# Interface changes in a minibinder against an HTH luxR-type protein

The target was an HTH luxR-type domain-containing protein from Pseudomonadota.

Target sequence: MRMHSMATQFMRLVEAAANAGDLTAAMAAVTDQLGFQYFALTHHVDIVAASGTAIRLHNYPAHWADYYDRNALGVSDPVHRASHMTSVGFPWSRMSEMIPMTREDHRVLALGRNQGIGDGFTVPAHVPGEARGSCSFANEAGRPMPYEMLPLAQLAGMFAFEGARRLWAMRAGLQTPPRPILTDRQRDCVLWVARGKSDWEISHILGIGEETVARHIKQACERYGVSKRTYLVILTLFDGTLTFSDIFRRRYHPFPE

Starting binder sequence: GDDDTIELLEKLIKILTKFAKSSDKSKKQARSIAKVLKSLSKEAKKDDSEIFISLVINMIMDILIILVYESIENGDKFDDTIEEILDIFIKLLD

A model of the two together, with the target as the first chain:
């Protein structure tokens, strides 16, 4: 099967999926076609505490998945930490080149290997305003890594996670509210709050009244459903309204040192 | 400096450990992150400070989000804790 035809067919199956069962069937099929035994679509959170609001779909051995989820291993998993450092898929054999590894990381990987999850390939999936996530494909230890199929695995992982996002958003009573939208003036004020400026300082930077600054920030808090400026800063960073580069010291200081 | 970063991490680990004792919903996630930070601070010797800081920043952001949502659900119970962690976060970005 040509890689283009296989990718197109998988995309159609994902778009047509009406529920988690349909997506599981599509994932099992593409995982086998890619040369892997297992897949996992997951947000990198405590799945048990999330009570169904986080993406979690896999065909991993049940004993391992139950242990993994009960111990919140998805929070600390070295594969997940490595996936936070790159925008492209990576084989797990490269993790030690991407992040520092701990003794506990090696222990957890060894436990997984003993349960049939030996080697794999992980595709990062990060959407502003959501928990970080990924799509992983895995094999027992000793099975050859299907290196020729990894470009297709990259594409499959991207479309699979987007399909999961759609299906999770459709579930009754579990929808996340849309990202709040700030006016340009509100965003400007929140940016300077994040940079550590007082309302007085912001008023002088923006050329508006101090009470006007306070009002913009209050309105931004109302739109985000928070009562504290610190919560507002955190949530605006989380959903991408502000970025780390907006706040970096070099850009934060109007007078270079 | 590496000394300033280690001091900030030790403070963060103490704050997370205390939060985990008080948390209803986020206990395991906070403990897991604190444990990783503690292990990484012991392993962070070479001049991999850029990668190390990036990992810490990611983990702090994860913790700040769970803290904010749990705090909102509990009458802003953890607002002082969130402010302390955000201060550490900004200092590490500096």
């Amino acid at each position: 099967m040509r890689m283009h035809s296989m990718a197109t067919q998988f995309m159609r199956l994902v778009e047509a999926a009406a529920n988690a069962g349909d997506l599981t069937a599509a994932m099992a099929a593409v995982t086998d076609q890619l040369g892997f035994q297992y897949f996992a679509l997951t947000h990198h959170v405590d799945i048990v505490a999330a009570s169904g609001t986080a993406i979690r779909l896999h065909n991993y051995p049940a004993h391992w998945a139950d242990y993994y989820d009960r111990n919140a291993l998805g929070v600390s998993d070295p594969v997940h930490r490595a996936s936070h450092m790159t925008s492209v898929g990576f084989p797990w054999s490269r993790m030690s080149e991407m992040i520092p590894m701990t003794r506990e990381d090696h222990r957890v990987l060894a436990l997984g290997r003993n349960q049939g999850i030996g080697d794999g390939f992980t595709v990062p999936a990060h959407v502003p305003g959501e928990a970080r996530g990924s799509c992983s494909f895995a094999n027992e230890a000793g099975r050859p890594m299907p290196y020729e199929m990894l470009p297709l695995a990259q594409l499959a992982g991207m479309f699979a996670f987007e399909g999961a996002r759609r299906l999770w958003a459709m579930r009754a009573g579990l929808q996340t509210p849309p990202r709040p939208i700030l006016t340009d003036r509100q965003r400007d004020c929140v940016l300077w709050v994040a940079r550590g400026k007082s309302d007085w300082e912001i008023s002088h930077i923006l050329g508006i009244g101090e009470e006007t600054v306070a009002r913009h920030i209050k309105q931004a808090c109302e739109r985000y459903g928070v009562s504290k400026r610190t919560y507002l800063v955190i949530l605006t960073l989380f959903d991408g309204t502000l970025t780390f580069s907006d706040i970096f010291r070099r850009r934060y200081h109007p007078f270079p040192e | 400096g590496d000394d300033d970063t280690i001091e900030l991490l030790e403070k963060l680990i103490k704050i997370l450990t205390k939060f985990a004792k008080s948390s209803d919903k986020s206990k395991k996630q906070a403990r897991s992150i604190a444990k990783v930070l503690k292990s990484l601070s012991k392993e962070a010797k070479k001049d991999d400070s850029e990668i190390f800081i990036s990992l810490v920043i990611n983990m702090i952001m994860d913790i700040l989000i769970i803290l904010v949502y749990e705090s909102i659900e509990n009458g802003d119970k953890f607002d002082d804790t969130i402010e302390e962690i955000l201060d550490i976060f900004i200092k590490l970005l500096d």

All structures and binding effects described here were predicted by computation, not measured.

## The hydrophobic patch around target I234

V68R vs. the starting design: far weaker predicted binding. Binder V68, on helix 3, had nestled against target Y231, I234 and L235, whereas the arginine variant could not be placed reliably on the target. A long, charged side chain probably did not fit this nonpolar site.

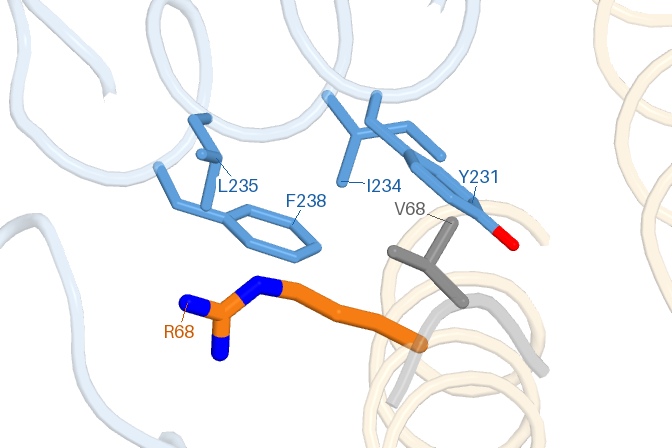
V68R beside target Y231, I234, L235 and F238, with the old side chain in gray, the new one in orange and target residues in blue. In every panel, a dashed line is a polar contact in that particular model; a bond that most other predictions lack is treated as absent in the text.

Engineered into the running best, still the starting design, N58Q+M61V+D76V greatly loosened predicted binding. Binder N58 and D76 had hydrogen-bonded to target R132 and S227, respectively, while binder M61 had covered target I234, L237 and F238. No dependable complex emerged. Valine lacks both methionine's reach and aspartate's polarity, but neither substitution could be singled out.

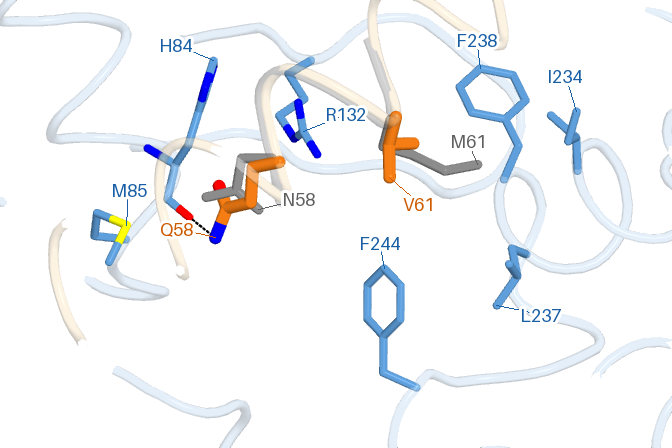
N58Q and M61V near target R132, I234, L237 and F238.

## Target R81 and its neighbors

With L55Q, the binder was predicted to bind more readily. The helix 3 leucine had rested against target M85, I99 and P100; glutamine instead lay against target R81 and hydrogen-bonded to it. An uncharged amide may suit this boundary between charged and nonpolar surface. Binder E10 and I51 also gained contacts with target E104 and I99, respectively. L55Q was carried forward.

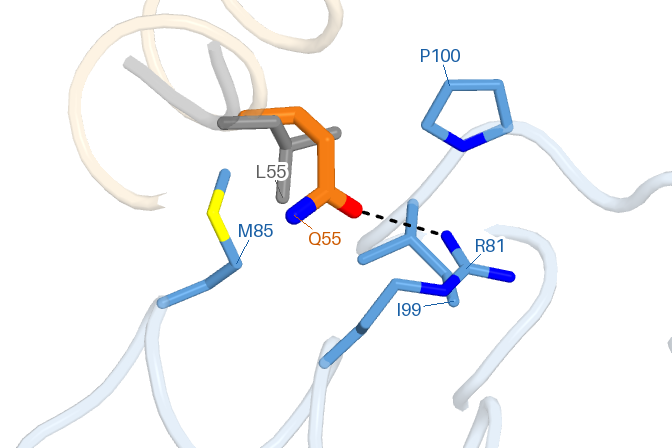
L55Q among target R81, M85, I99 and P100.

## The face around target Y231

T17V+S71F+D79E vs. the running best: much weaker in the prediction. Binder T17 had hydrogen-bonded to target S76, binder S71 had touched target Y231, and binder D79 had formed a salt bridge with target K228. The variant's placement was uncertain, leaving a lost hydroxyl at 17 or crowding by phenylalanine at 71 as possible causes.

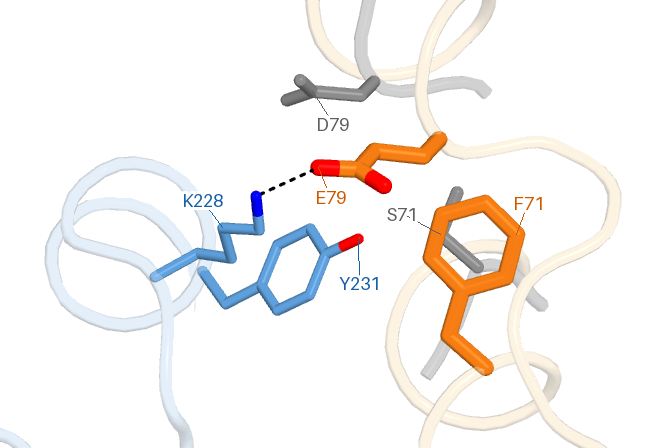
D79E and S71F beside target K228 and Y231.

Introduced into the running best, S54Q+I66S+L86Y tightened modelled binding. Binder Q54 kept the contact with target M85 and added a hydrogen bond to target Y252. On helix 4, L86 had only grazed target T230 and I234, whereas tyrosine settled against both and against target V233. Binder position 66 had no persistent target contact before or after. The longer side chains at 54 and 86 plausibly filled gaps, although the binder also shifted and no change was tested alone. All three were carried forward.

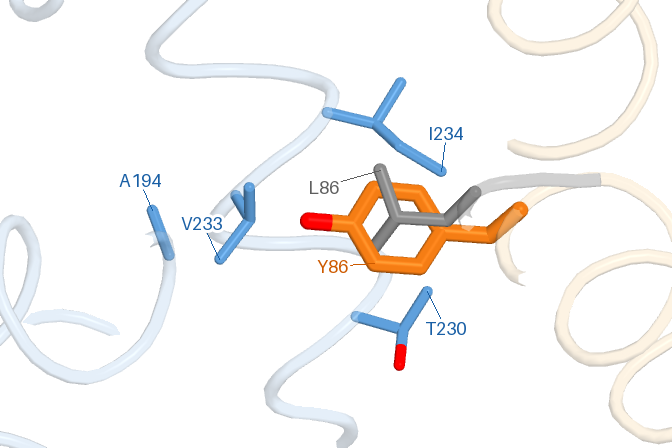
L86Y beside target A194, T230, V233 and I234.

Carrying E43L+L64T+I65M, the binder was expected to bind far less readily. Leucine at 43, on helix 2, lost glutamate's hydrogen bond to the backbone of target R103 and only brushed the adjacent loop. Binder T64 still met target I234, while binder M65 traded target I234 for L235 and kept F238. The lost bond and poorer nonpolar coverage of target I234 may both have mattered.

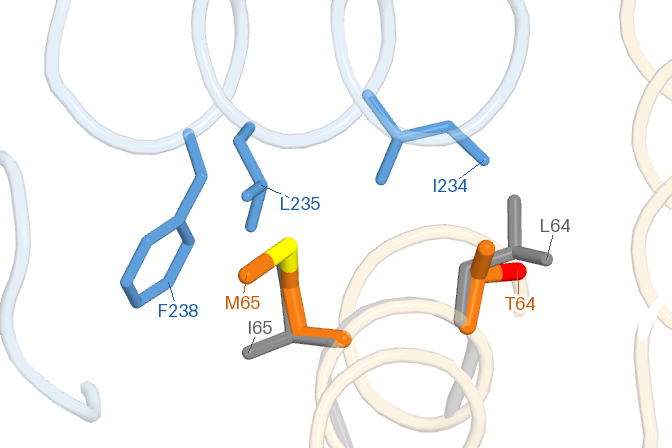
I65M and L64T beside target I234, L235 and F238.

L64N+S71L+Y86N vs. the running best: far weaker computed binding. Binder L64 and Y86 had both leaned on target I234, and binder S71 had hydrogen-bonded to target Y231. No trustworthy bound arrangement was found. The asparagines presumably offered too little nonpolar surface, and leucine could not replace serine's hydrogen bond.

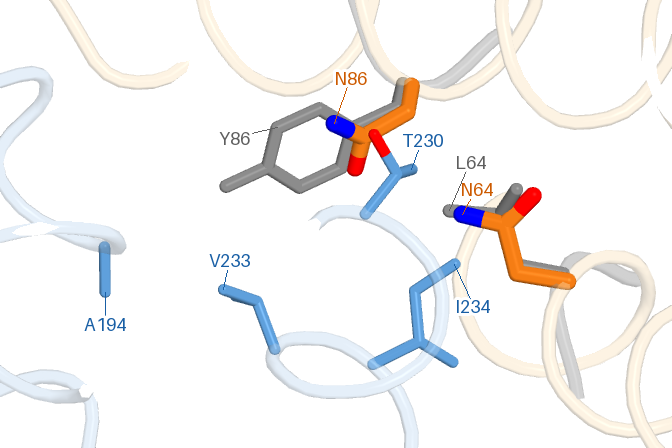
Y86N and L64N near target T230, V233 and I234.

Added to the running best, I53L+I72R+E83D roughly preserved predicted binding and was not kept. Binder position 53 eased away from target R251, while binder D83 retained the hydrogen bond to target T230. Arginine at 72 lost contact with target V226, stayed against Y231 and hydrogen-bonded to the backbone of target Y224. Gains and losses appeared to balance.

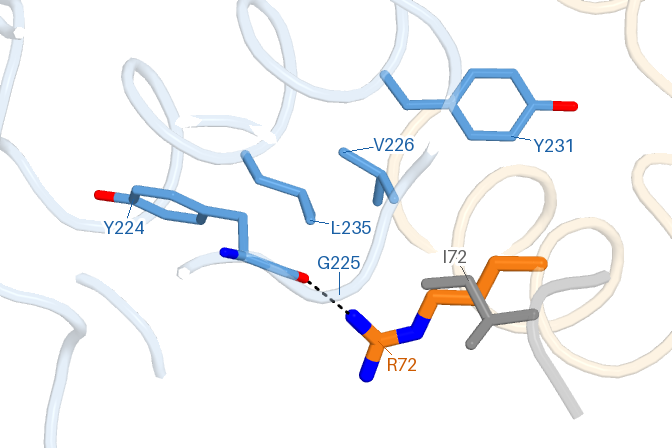
I72R near target Y224, V226, Y231 and L235.

## The surface around target M85 and R251

With I51E, the binder was predicted to bind about as before, and the running best stood. The helix 3 isoleucine had only skimmed target M85 and M98 to P100. Glutamate made firmer contact with target M85, but the hydrogen bond from binder Q54 to target Y252 disappeared. Position 51 seemed peripheral enough to tolerate a charge.

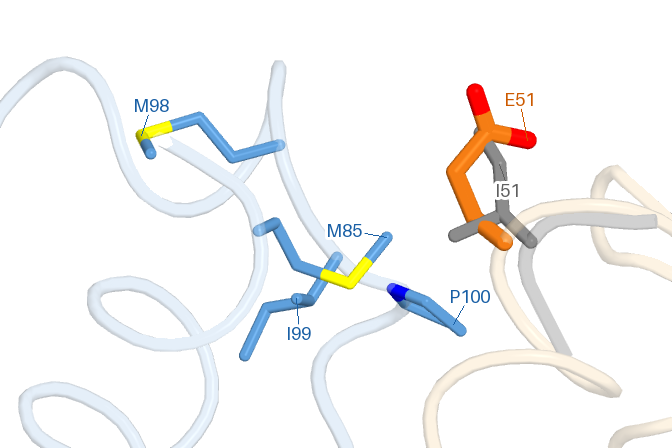
I51E near target M85, M98, I99 and P100.

E50W+Q54M+I57D vs. the running best: weaker modelled binding. Each helix 3 change removed an interaction: the salt bridge from 50 to target R251, the hydrogen bond from 54 to target Y252, and the nonpolar contact from 57 to target F244. Because I51E had shed the same hydrogen bond without a net cost, that loss alone may not explain the decline.

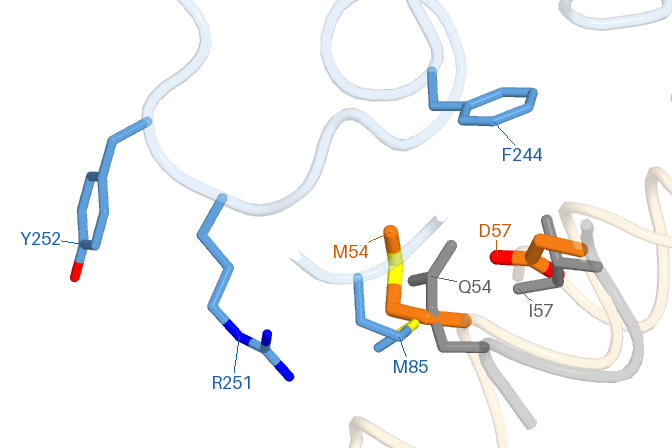
Q54M and I57D near target M85, F244, R251 and Y252.

## The target helix at T230 and V233

Built into the running best, K25M+S71N+Y86V sharply loosened predicted binding. Binder loop position 25 lost its faint contacts with target D46 and A49, while binder N71 still hydrogen-bonded to target Y231 but no longer lay against it. Valine at 86 reached target T230 but not V233 or I234. This was consistent with a need for a large side chain there, without isolating it.

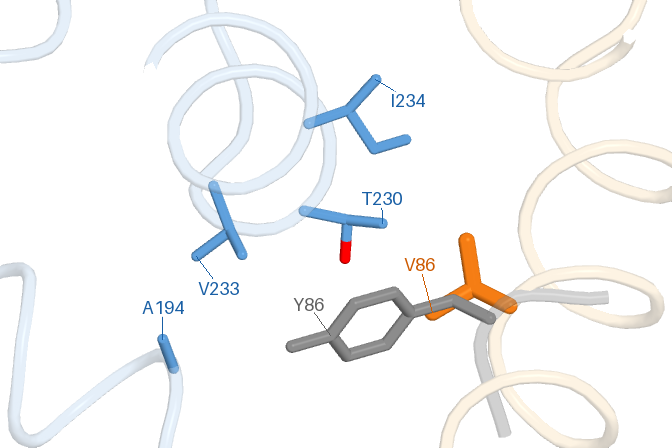
Y86V beside target A194, T230, V233 and I234.

## The contacts of binder helix 2

Bearing L40I, the binder was expected to bind much as before, and the change was not retained. Leucine had rested on target P100 and T102, whereas isoleucine only glanced off them and target R81. The salt bridge from binder K35 to target E104 also vanished, suggesting that this edge tolerated some loosening.

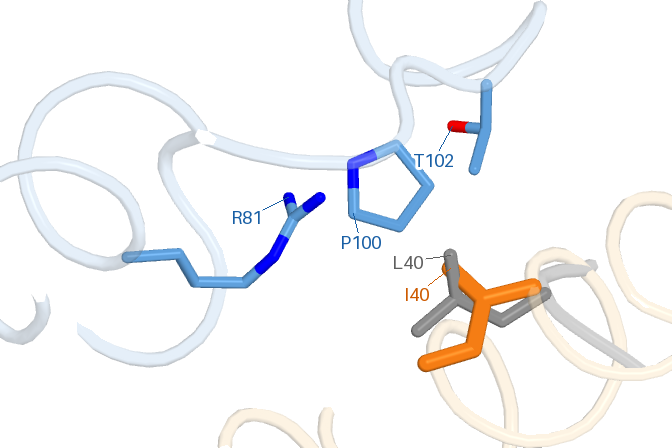
L40I near target R81, P100 and T102.

S32H vs. the running best: about equivalent in the prediction, so serine stayed. Serine had touched target V75. Histidine kept that contact and hydrogen-bonded to target S76 and the backbone of target N71 and A72. Contacts lost by binder K28, V36 and E43 may have offset these additions.

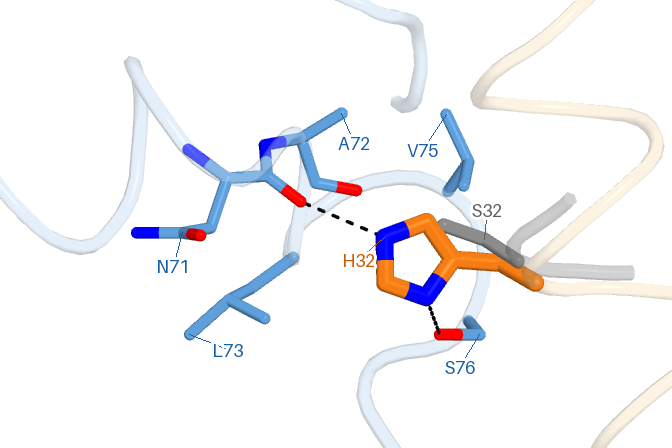
S32H beside target N71, A72, V75 and S76.

## The site between target R81 and I99

Engineered into the running best, Q55Y+F78M+F89I loosened computed binding. Binder Q55 had hydrogen-bonded to both the side chain and the backbone of target R81. Tyrosine lost the backbone bond, despite spreading across target R81, M85, I99 and P100. Binder position 78 remained at the fringe of target Y231, and 89 still met target F244. The missing bond may have contributed, but the contacts did not settle the cause.

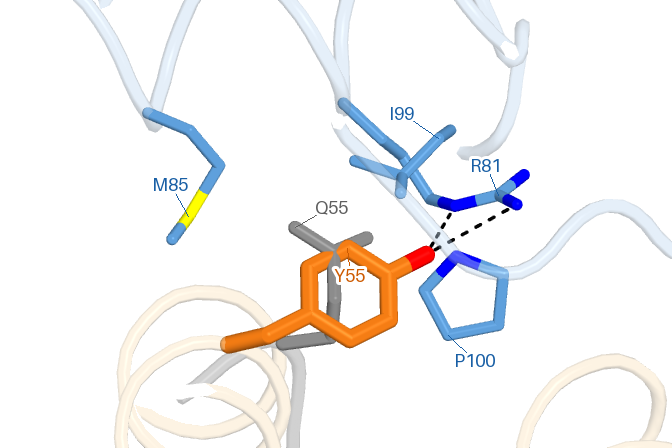
Q55Y among target R81, M85, I99 and P100.

With Q55K+D76N+D79E, the binder was predicted to bind far less readily. Lysine at 55 left target R81 for target M85 and the backbone of M98, and the binder shifted. Binder N76 kept the hydrogen bond to target S227, and binder E79 kept the salt bridge with target K228. Repulsion between lysine and target R81 was therefore a plausible cause, although the other changes could not be excluded.

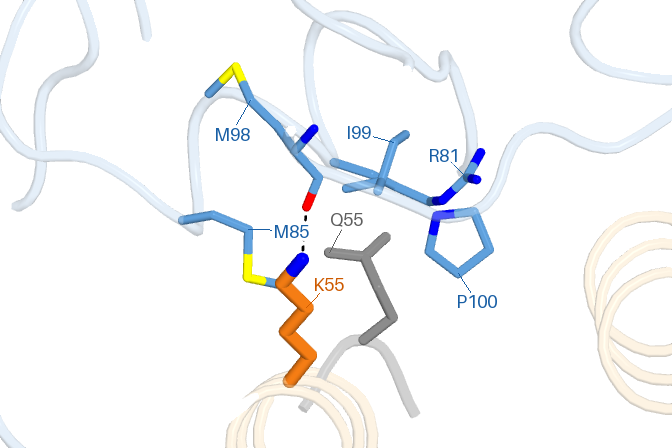
Q55K near target R81, M85, M98 and I99.

## The whole interface

The best design overall carried S54Q+L55Q+I66S+L86Y. It was predicted to bind far better than the starting design, with a confidently modelled interface.

Final binder sequence: GDDDTIELLEKLIKILTKFAKSSDKSKKQARSIAKVLKSLSKEAKKDDSEIFIQQVINMIMDILISLVYESIENGDKFDDTIEEIYDIFIKLLD

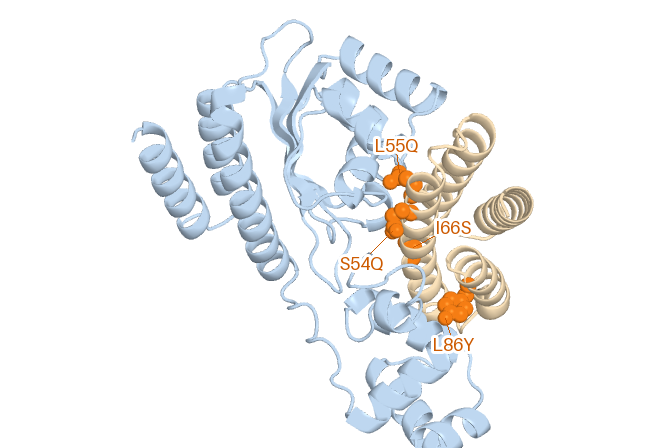
The final complex, with the target in pale blue, the binder in pale orange and the side chains that differ from the start as orange spheres.

The predictions favored a nonpolar helix 3 face, with binder M61, L64, I65 and V68 covering the patch around target I234, L235 and F238. Beside it, they favored a large aromatic side chain at binder 86 and a small hydrogen-bonding one at 71, although both were changed only in combinations. Among polar contacts, the clearest preference was for an uncharged amide at binder 55, facing target R81. Less direct evidence supported glutamine at binder 54, a nonpolar residue at 57, and keeping the acidic residues at 43, 50, 76 and 79. Binder positions 32, 40, 51, 53, 72 and 83 accepted the substitutions tried without predicted gain.

The predictions most clearly disfavored arginine at binder 68, within the nonpolar patch. Combined changes also argued against shorter or more polar side chains at 61, 64 and 86, added bulk at 71, and a positive charge facing target R81.